Student: Which surface does this minibinder cover on its target, the plasmid stabilization system protein from Cyanobacteriota?

The target sequence is MAIKFHKKAIKFLDKANPEDVENIREQINQIVIAVEVQGIIPFTELDIKKMKGDWEGFYRLLIGKNRFIFTIDIDSKDIEIYVIGTRGDVYKKNN

The 63-residue starting binder is GPNYKDPTFTPEMIARLSAEYAPEYRAFAAAHGLTPDEFLEKYGIGSLILFLLEMIIKKRRNQ

This is the structural model for those sequences.
């Protein structure tokens, strides 16, 4: 398993308050455990949706007002976290 | 020097960063009443990865 954090995700985490970071840590850890141990995406335990359109192939995790846009390869168990932010911030494809 | 702009936490990177930040991780696990091995067993590798990311972010702030 490998986990990659893209620049926009790191930028968000760098400026986020400690309470948000702790919440983020807990939910990302739940995703990692479900993928690593069970080989599943935990759609029923967490607010995760499969994205459509320009974001085809991506998933969105909702934590409060924040969204995580990410990919999971279930076979390799590789996870990429592309962007974290509010609804208005994350659905723009900027690098 | 190493560029952590877009870090990828492979097994090799995790091993290297874990050795570099071993004292900090030991203290982090101890704050939960656990050794590093007990913490990893209980909370999984995802928690370790997020801890190492936090260490990388802190290092950037000091540069």
């Amino acid at each position: 398993m490998a986990i990659k954090f893209h620049k926009k995700a790191i930028k968000f985490l760098d400026k986020a308050n400690p309470e948000d970071v702790e919440n983020i840590r807990e939910q990302i850890n739940q995703i990692v455990i479900a993928v690593e141990v069970q080989g599943i995406i935990p759609f029923t335990e967490l607010d995760i949706k499969k994205m459509k359109g320009d974001w085809e192939g991506f998933y969105r995790l909702l934590i409060g007002k924040n969204r995580f846009i990410f990919t999971i390869d279930i076979d390799s168990k590789d996870i990429e976290i592309y962007v974290i932010g509010t609804r208005g911030d994350v659905y723009k494809k900027n690098n | 020097g190493p560029n952590y702009k877009d870090p990828t936490f492979t097994p090799e990177m995790i091993a290297r960063l874990s050795a570099e930040y071993a004292p900090e991780y030991r203290a982090f696990a101890a704050a939960h009443g656990l050794t590093p091995d007990e913490f990893l067993e209980k909370y999984g590798i995802g928690s370790l990865i997020l801890f190492l990311l936090e260490m990388i972010i802190k290092k950037r702030r000091n540069q």

Tutor: It covers the target's first strand and the neighboring helices. A short binder strand pairs with target I3 and F5, while the binder's third helix lies across target F5, I10, L13 and I28, with the polar D14, R25 and N29 alongside. Every structure and outcome here is a computer prediction about the interface, and none is a measurement.

Student: The first candidate has L to Q at position 50. In the third helix, binder L50 rests against target F5, R25 and I28. What happens?

Tutor: Predicted affinity falls relative to the start. The binder cannot be placed reliably, so the glutamine's contacts are unknown. A polar amide probably suits this largely hydrophobic patch less well than leucine.

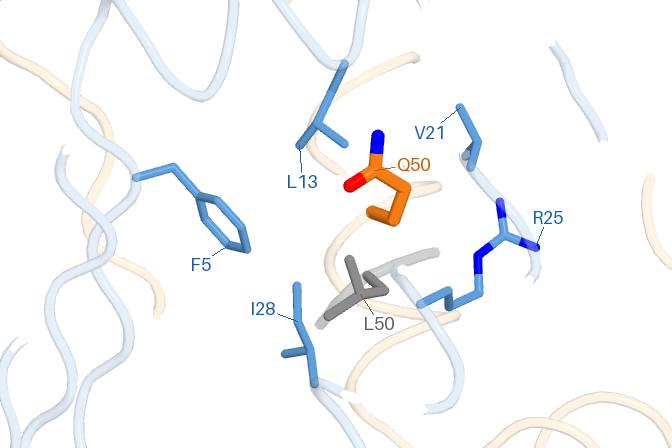
L to Q at position 50, with the old side chain in gray, the new one in orange and target residues, including F5, R25 and I28, in blue. The close-ups each come from a single predicted structure, whose polar contacts are dashed; the description keeps to bonds found in a majority of the models.

Student: Farther along that helix, I57 touches target I10, L13 and D14. What about I to K at position 57?

Tutor: It scores below the start, again with an uncertain binding arrangement. Lysine could in principle pair with target D14, but bringing a charge against I10 and L13 likely costs more than that would return.

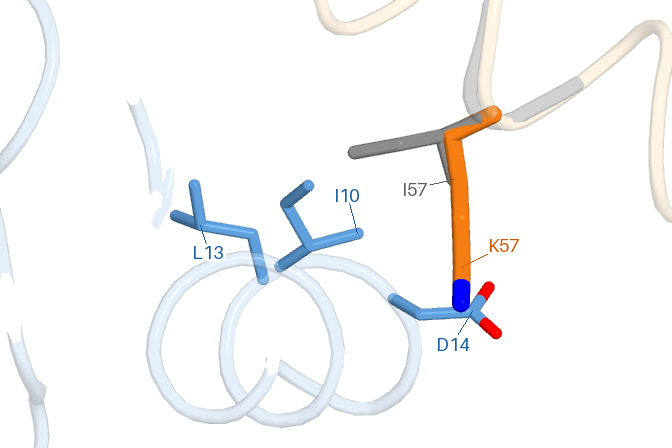
I to K at position 57, overlaid on the earlier design's pose, with target I10, L13 and D14.

Student: Suppose we combine T to Q at position 8 with L to D at position 50. The binder's strand residue T8 lies against target K4, and L50 against F5, R25 and I28.

Tutor: Computed binding goes down, and there is no dependable pose to inspect. Burying aspartate among hydrophobic groups is a plausible cause, in line with glutamine at position 50, but the two substitutions' effects cannot be separated.

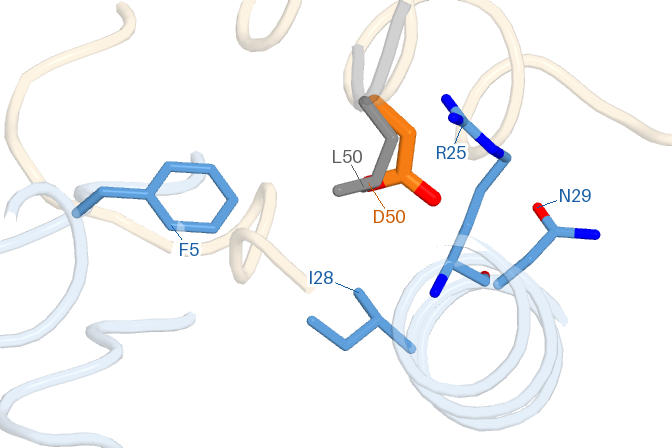
L to D at position 50, overlaid on the earlier design's pose, with target F5, R25, I28 and N29.

Student: G44, in a binder loop, only grazes target N29. How does G to T at position 44 fare?

Tutor: It is computed to be unfavorable. The model does not settle on a placement, so contacts offer no explanation. The loop may need a backbone shape that glycine adopts more easily than other residues.

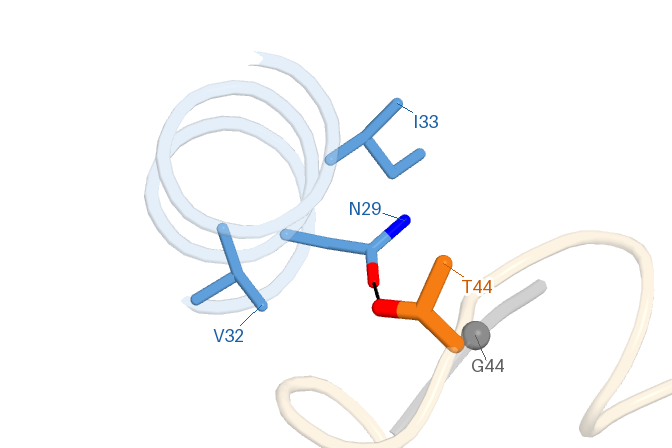
G to T at position 44, with target N29, V32 and I33.

Student: Back in the third helix, E54 forms a salt bridge with target R25. What does E to Q at position 54 do?

Tutor: Predicted affinity is about the same, so the start remains the best design so far. The glutamine loses the bridge and just brushes target L13 and V21. That ion pair seems to add little, perhaps because water competes for both charges.

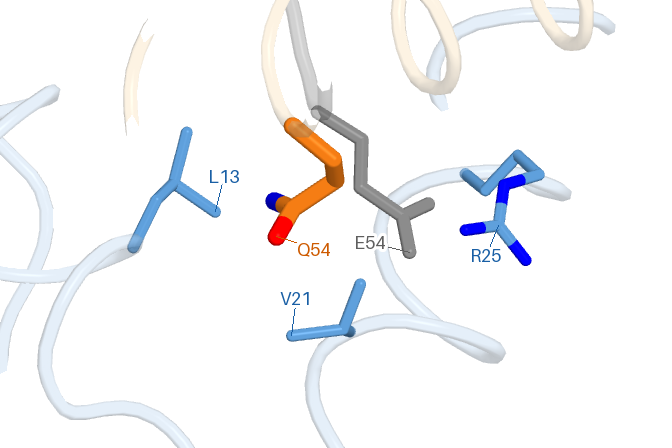
E to Q at position 54, with target L13, V21 and R25.

Student: In the binder strand, P7 makes a backbone hydrogen bond with target F5 and leans on I10. What about P to V at position 7?

Tutor: Predicted affinity rises sharply, and this becomes the best design so far. Valine keeps both contacts, and the neighboring binder D6 gains a salt bridge with target K4. Valine's branched side chain favors an extended backbone, whereas proline's ring restricts it, so the strand may now sit more comfortably against the target.

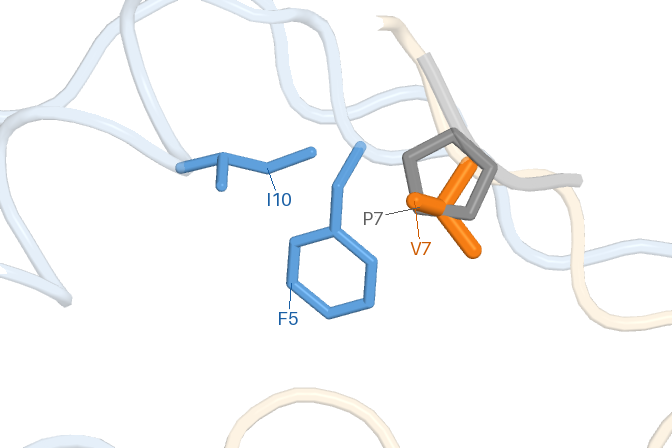
P to V at position 7, with target F5 and I10.

Student: With V7 carried forward, take Y to I at position 4. This binder loop tyrosine contacts target K7, I10, K11 and D14, and hydrogen bonds to D14.

Tutor: That candidate scores below the best design so far. Isoleucine still meets target K7, I10 and K11 but no longer reaches D14. Tyrosine's length and hydroxyl probably matter, letting one residue cover a nonpolar surface and bond at its edge.

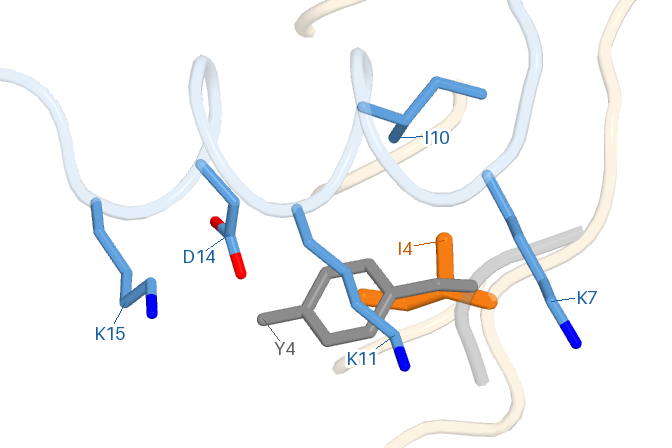
Y to I at position 4, with target K7, I10, K11, D14 and K15.

Student: What about G to F at position 44, the loop glycine that skims target N29?

Tutor: Computed binding goes down, even though phenylalanine makes new contacts with target I33 and V37. Since threonine also scores below glycine here, the likely cost is strain in the loop, which the added packing does not repay.

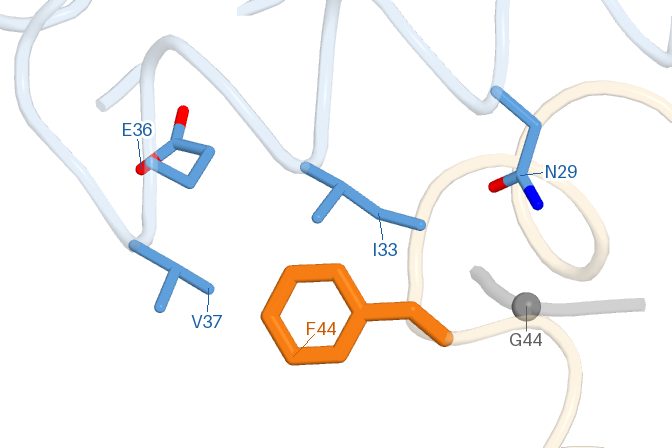
G to F at position 44, with target N29, I33, E36 and V37.

Student: Another candidate pairs K to W at position 5 with D to H at position 6, both in the binder's opening loop. K5 lightly touches target K7 and I10. D6 lies against target K4 and H6, with a salt bridge to K4 and a hydrogen bond to the K7 backbone.

Tutor: Predicted affinity falls steeply. The tryptophan rests on target I10 and forms a backbone hydrogen bond with K7. The new histidine stays against target K4 and H6 but loses both of the aspartate's polar bonds. Two adjacent rings may fit this loop poorly, though neither substitution can be blamed individually.

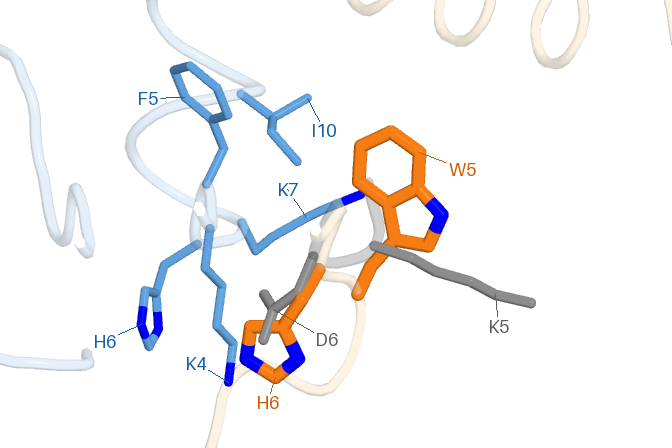
K to W at position 5 and D to H at position 6, with target K4, H6, K7 and I10.

Student: And K to D at position 5 alone, replacing that lysine at the fringe of target K7 and I10?

Tutor: Computed binding goes up, so D5 joins V7 in the best design so far. Aspartate has the same faint contacts, which leave the gain unexplained. Longer-range electrostatics is a reasonable guess, since this part of the target carries K4, K7 and K11 and should attract a negative charge.

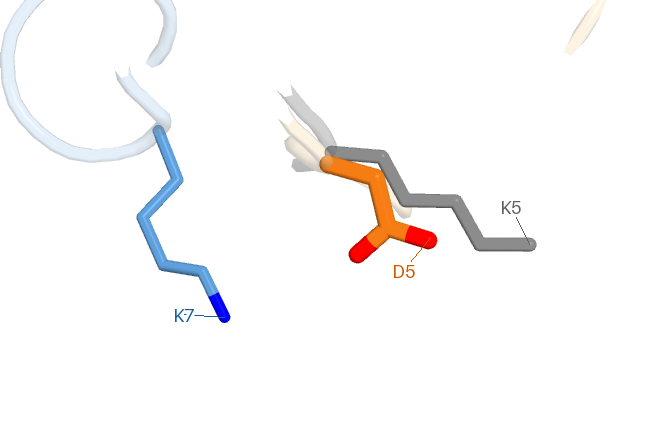
K to D at position 5, with target K7.

Student: Next door, binder D6 still touches target K4 and H6, bridging to K4 and bonding to the K7 backbone. What follows from D to G at position 6?

Tutor: It scores about level with the best design so far, and D6 stays. Glycine gives up those bonds and makes only glancing contact with target F5, H6, K7 and I10. The aspartate's interactions appear dispensable, which also suggests that its salt bridge is not the main reason valine helps at position 7.

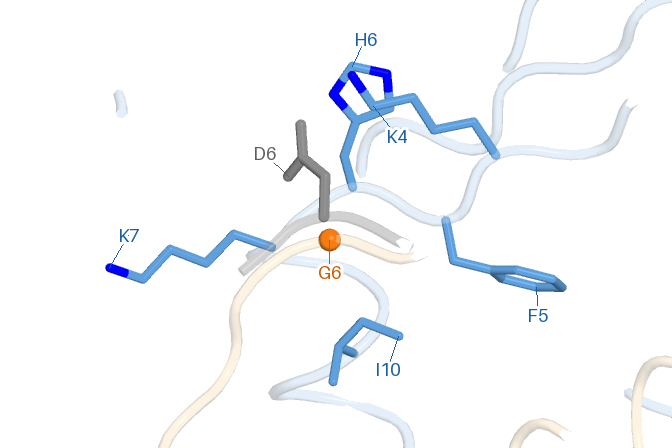
D to G at position 6, with target K4, F5, H6, K7 and I10.

Student: Consider V to L at position 7 together with I to V at position 49. Binder V7 pairs with the target F5 backbone and touches I10, while I49 in the third helix touches F5.

Tutor: The pair is computed to be unfavorable. Leucine keeps the contacts at position 7, V49 meets target I3 and F5, and binder E54 regains a salt bridge with R25, so the contacts do not account for the drop. Leucine's weaker preference for strands or the smaller side chain at position 49 could contribute.

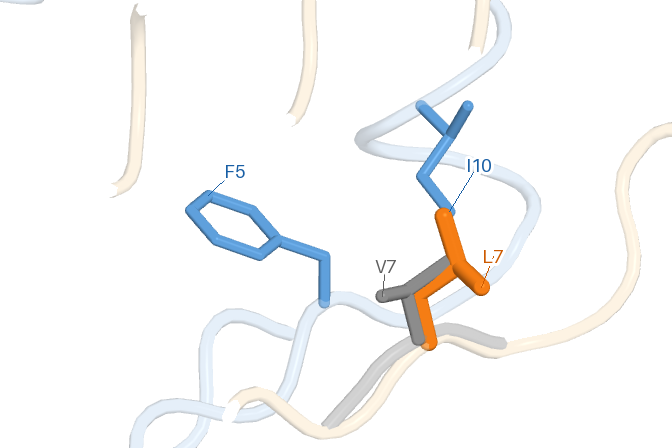
V to L at position 7, with target F5 and I10.

Student: What about F to Y at position 39 with L to M at position 50? F39, in the binder's second helix, has no consistent target contact, and L50 now sits against target F5, I24, R25 and I28.

Tutor: Predicted affinity rises, and both substitutions enter the best design so far. Y39 likewise makes no lasting contact, while M50 covers target F5, R25 and I28. Binder S47 trades its packing against R25 for a backbone hydrogen bond to N29, binder E54 bridges to R25, and binder L53 loses contact with I10. Flexible, hydrophobic methionine may let the helix settle differently, but an indirect effect of the tyrosine is also possible.

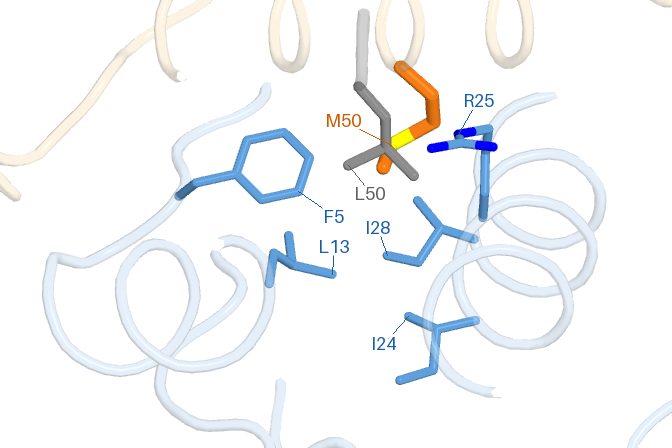
L to M at position 50, with target F5, L13, I24, R25 and I28.

Student: On that background, how does D to L at position 6 do? The aspartate has its packing with target K4 and H6, its K4 salt bridge and its bond to the K7 backbone.

Tutor: Computed binding hardly moves, and the substitution is not kept. Leucine retains only the contact with target H6. As with glycine, this suggests that the position does not depend on its charge.

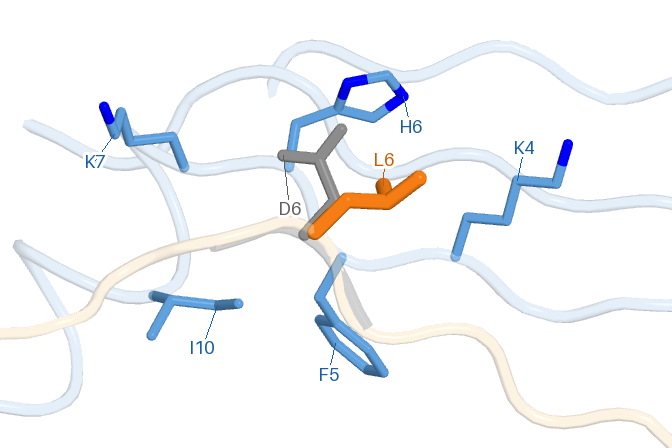
D to L at position 6, with target K4, H6 and K7.

Student: In the binder's first helix, P11 rests on target M1. What about P to M at position 11?

Tutor: Predicted affinity is essentially unchanged, so proline stays. Methionine touches the same residue, and the probably mobile end of the target chain may offer little more to a longer side chain.

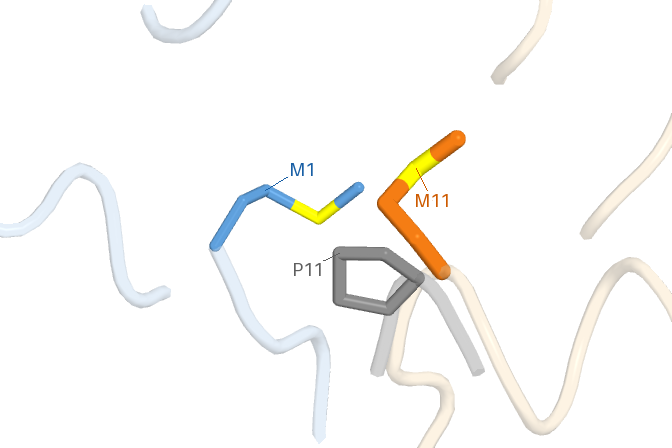
P to M at position 11, with target M1.

Student: Now take M to G at position 50 with E to A at position 54. Binder M50 covers target F5, R25 and I28, and E54 pairs with R25.

Tutor: This candidate scores far below the best design so far. Glycine scarcely reaches target R25, and alanine has no stable contact. Binder P11 also leaves target M1, though binder R61 gains a hydrogen bond to the D14 backbone. Since glutamine is tolerated at position 54, lost packing and a less stable helix at position 50 are the likelier causes, but this pair does not isolate them.

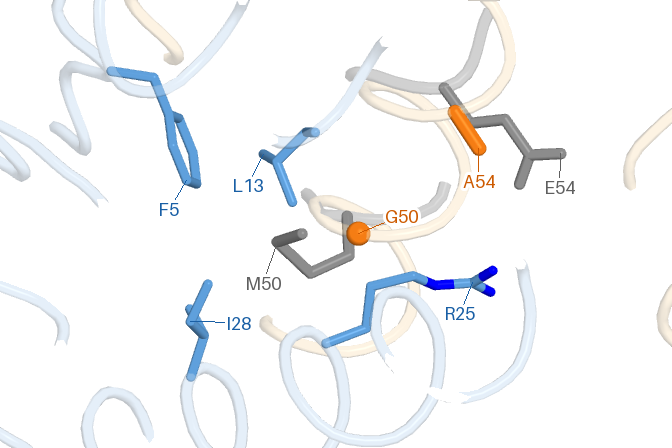
M to G at position 50 and E to A at position 54, with target F5, L13, R25 and I28.

Student: Which design comes out best overall?

Tutor: The one combining K to D at position 5, P to V at position 7, F to Y at position 39 and L to M at position 50. Its predicted affinity is far above the start's, and its interface is modelled with confidence.

Its sequence is GPNYDDVTFTPEMIARLSAEYAPEYRAFAAAHGLTPDEYLEKYGIGSLIMFLLEMIIKKRRNQ

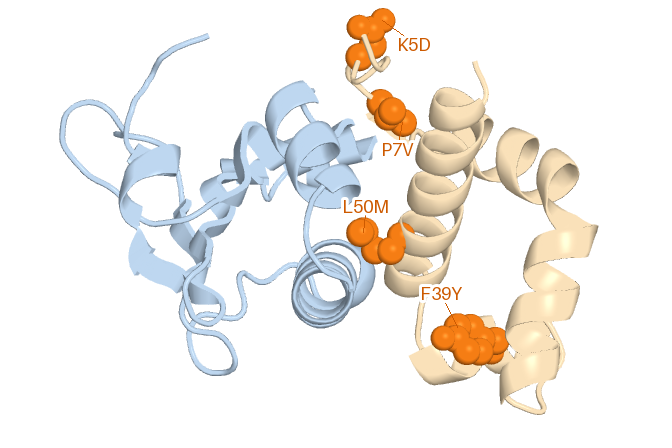
The whole final complex, with the target in pale blue, the binder in pale orange and side chains that differ from the start as orange spheres.

Student: So what does this target want from a binder?

Tutor: The predictions favor a strand that pairs with target F5 and I3 through binder positions 7 and 9, with valine at 7. Just before it, they favor tyrosine at 4, reaching target D14, and aspartate at 5, near the target's lysines. In the third helix they favor hydrophobic side chains: isoleucine at 57, and leucine or methionine at 50, the latter scoring best in combination with tyrosine at 39. Binder L53 also covers target F5, R61 pairs with target D14, and the backbone at 43, 46 and 47 bonds to target N29, around a glycine best kept at 44.

Binder positions 6, 11 and 54 tolerate the single substitutions tried. The predictions argue against polar or tiny residues at 50, lysine at 57, bulk at 44, and tryptophan and histidine together at 5 and 6.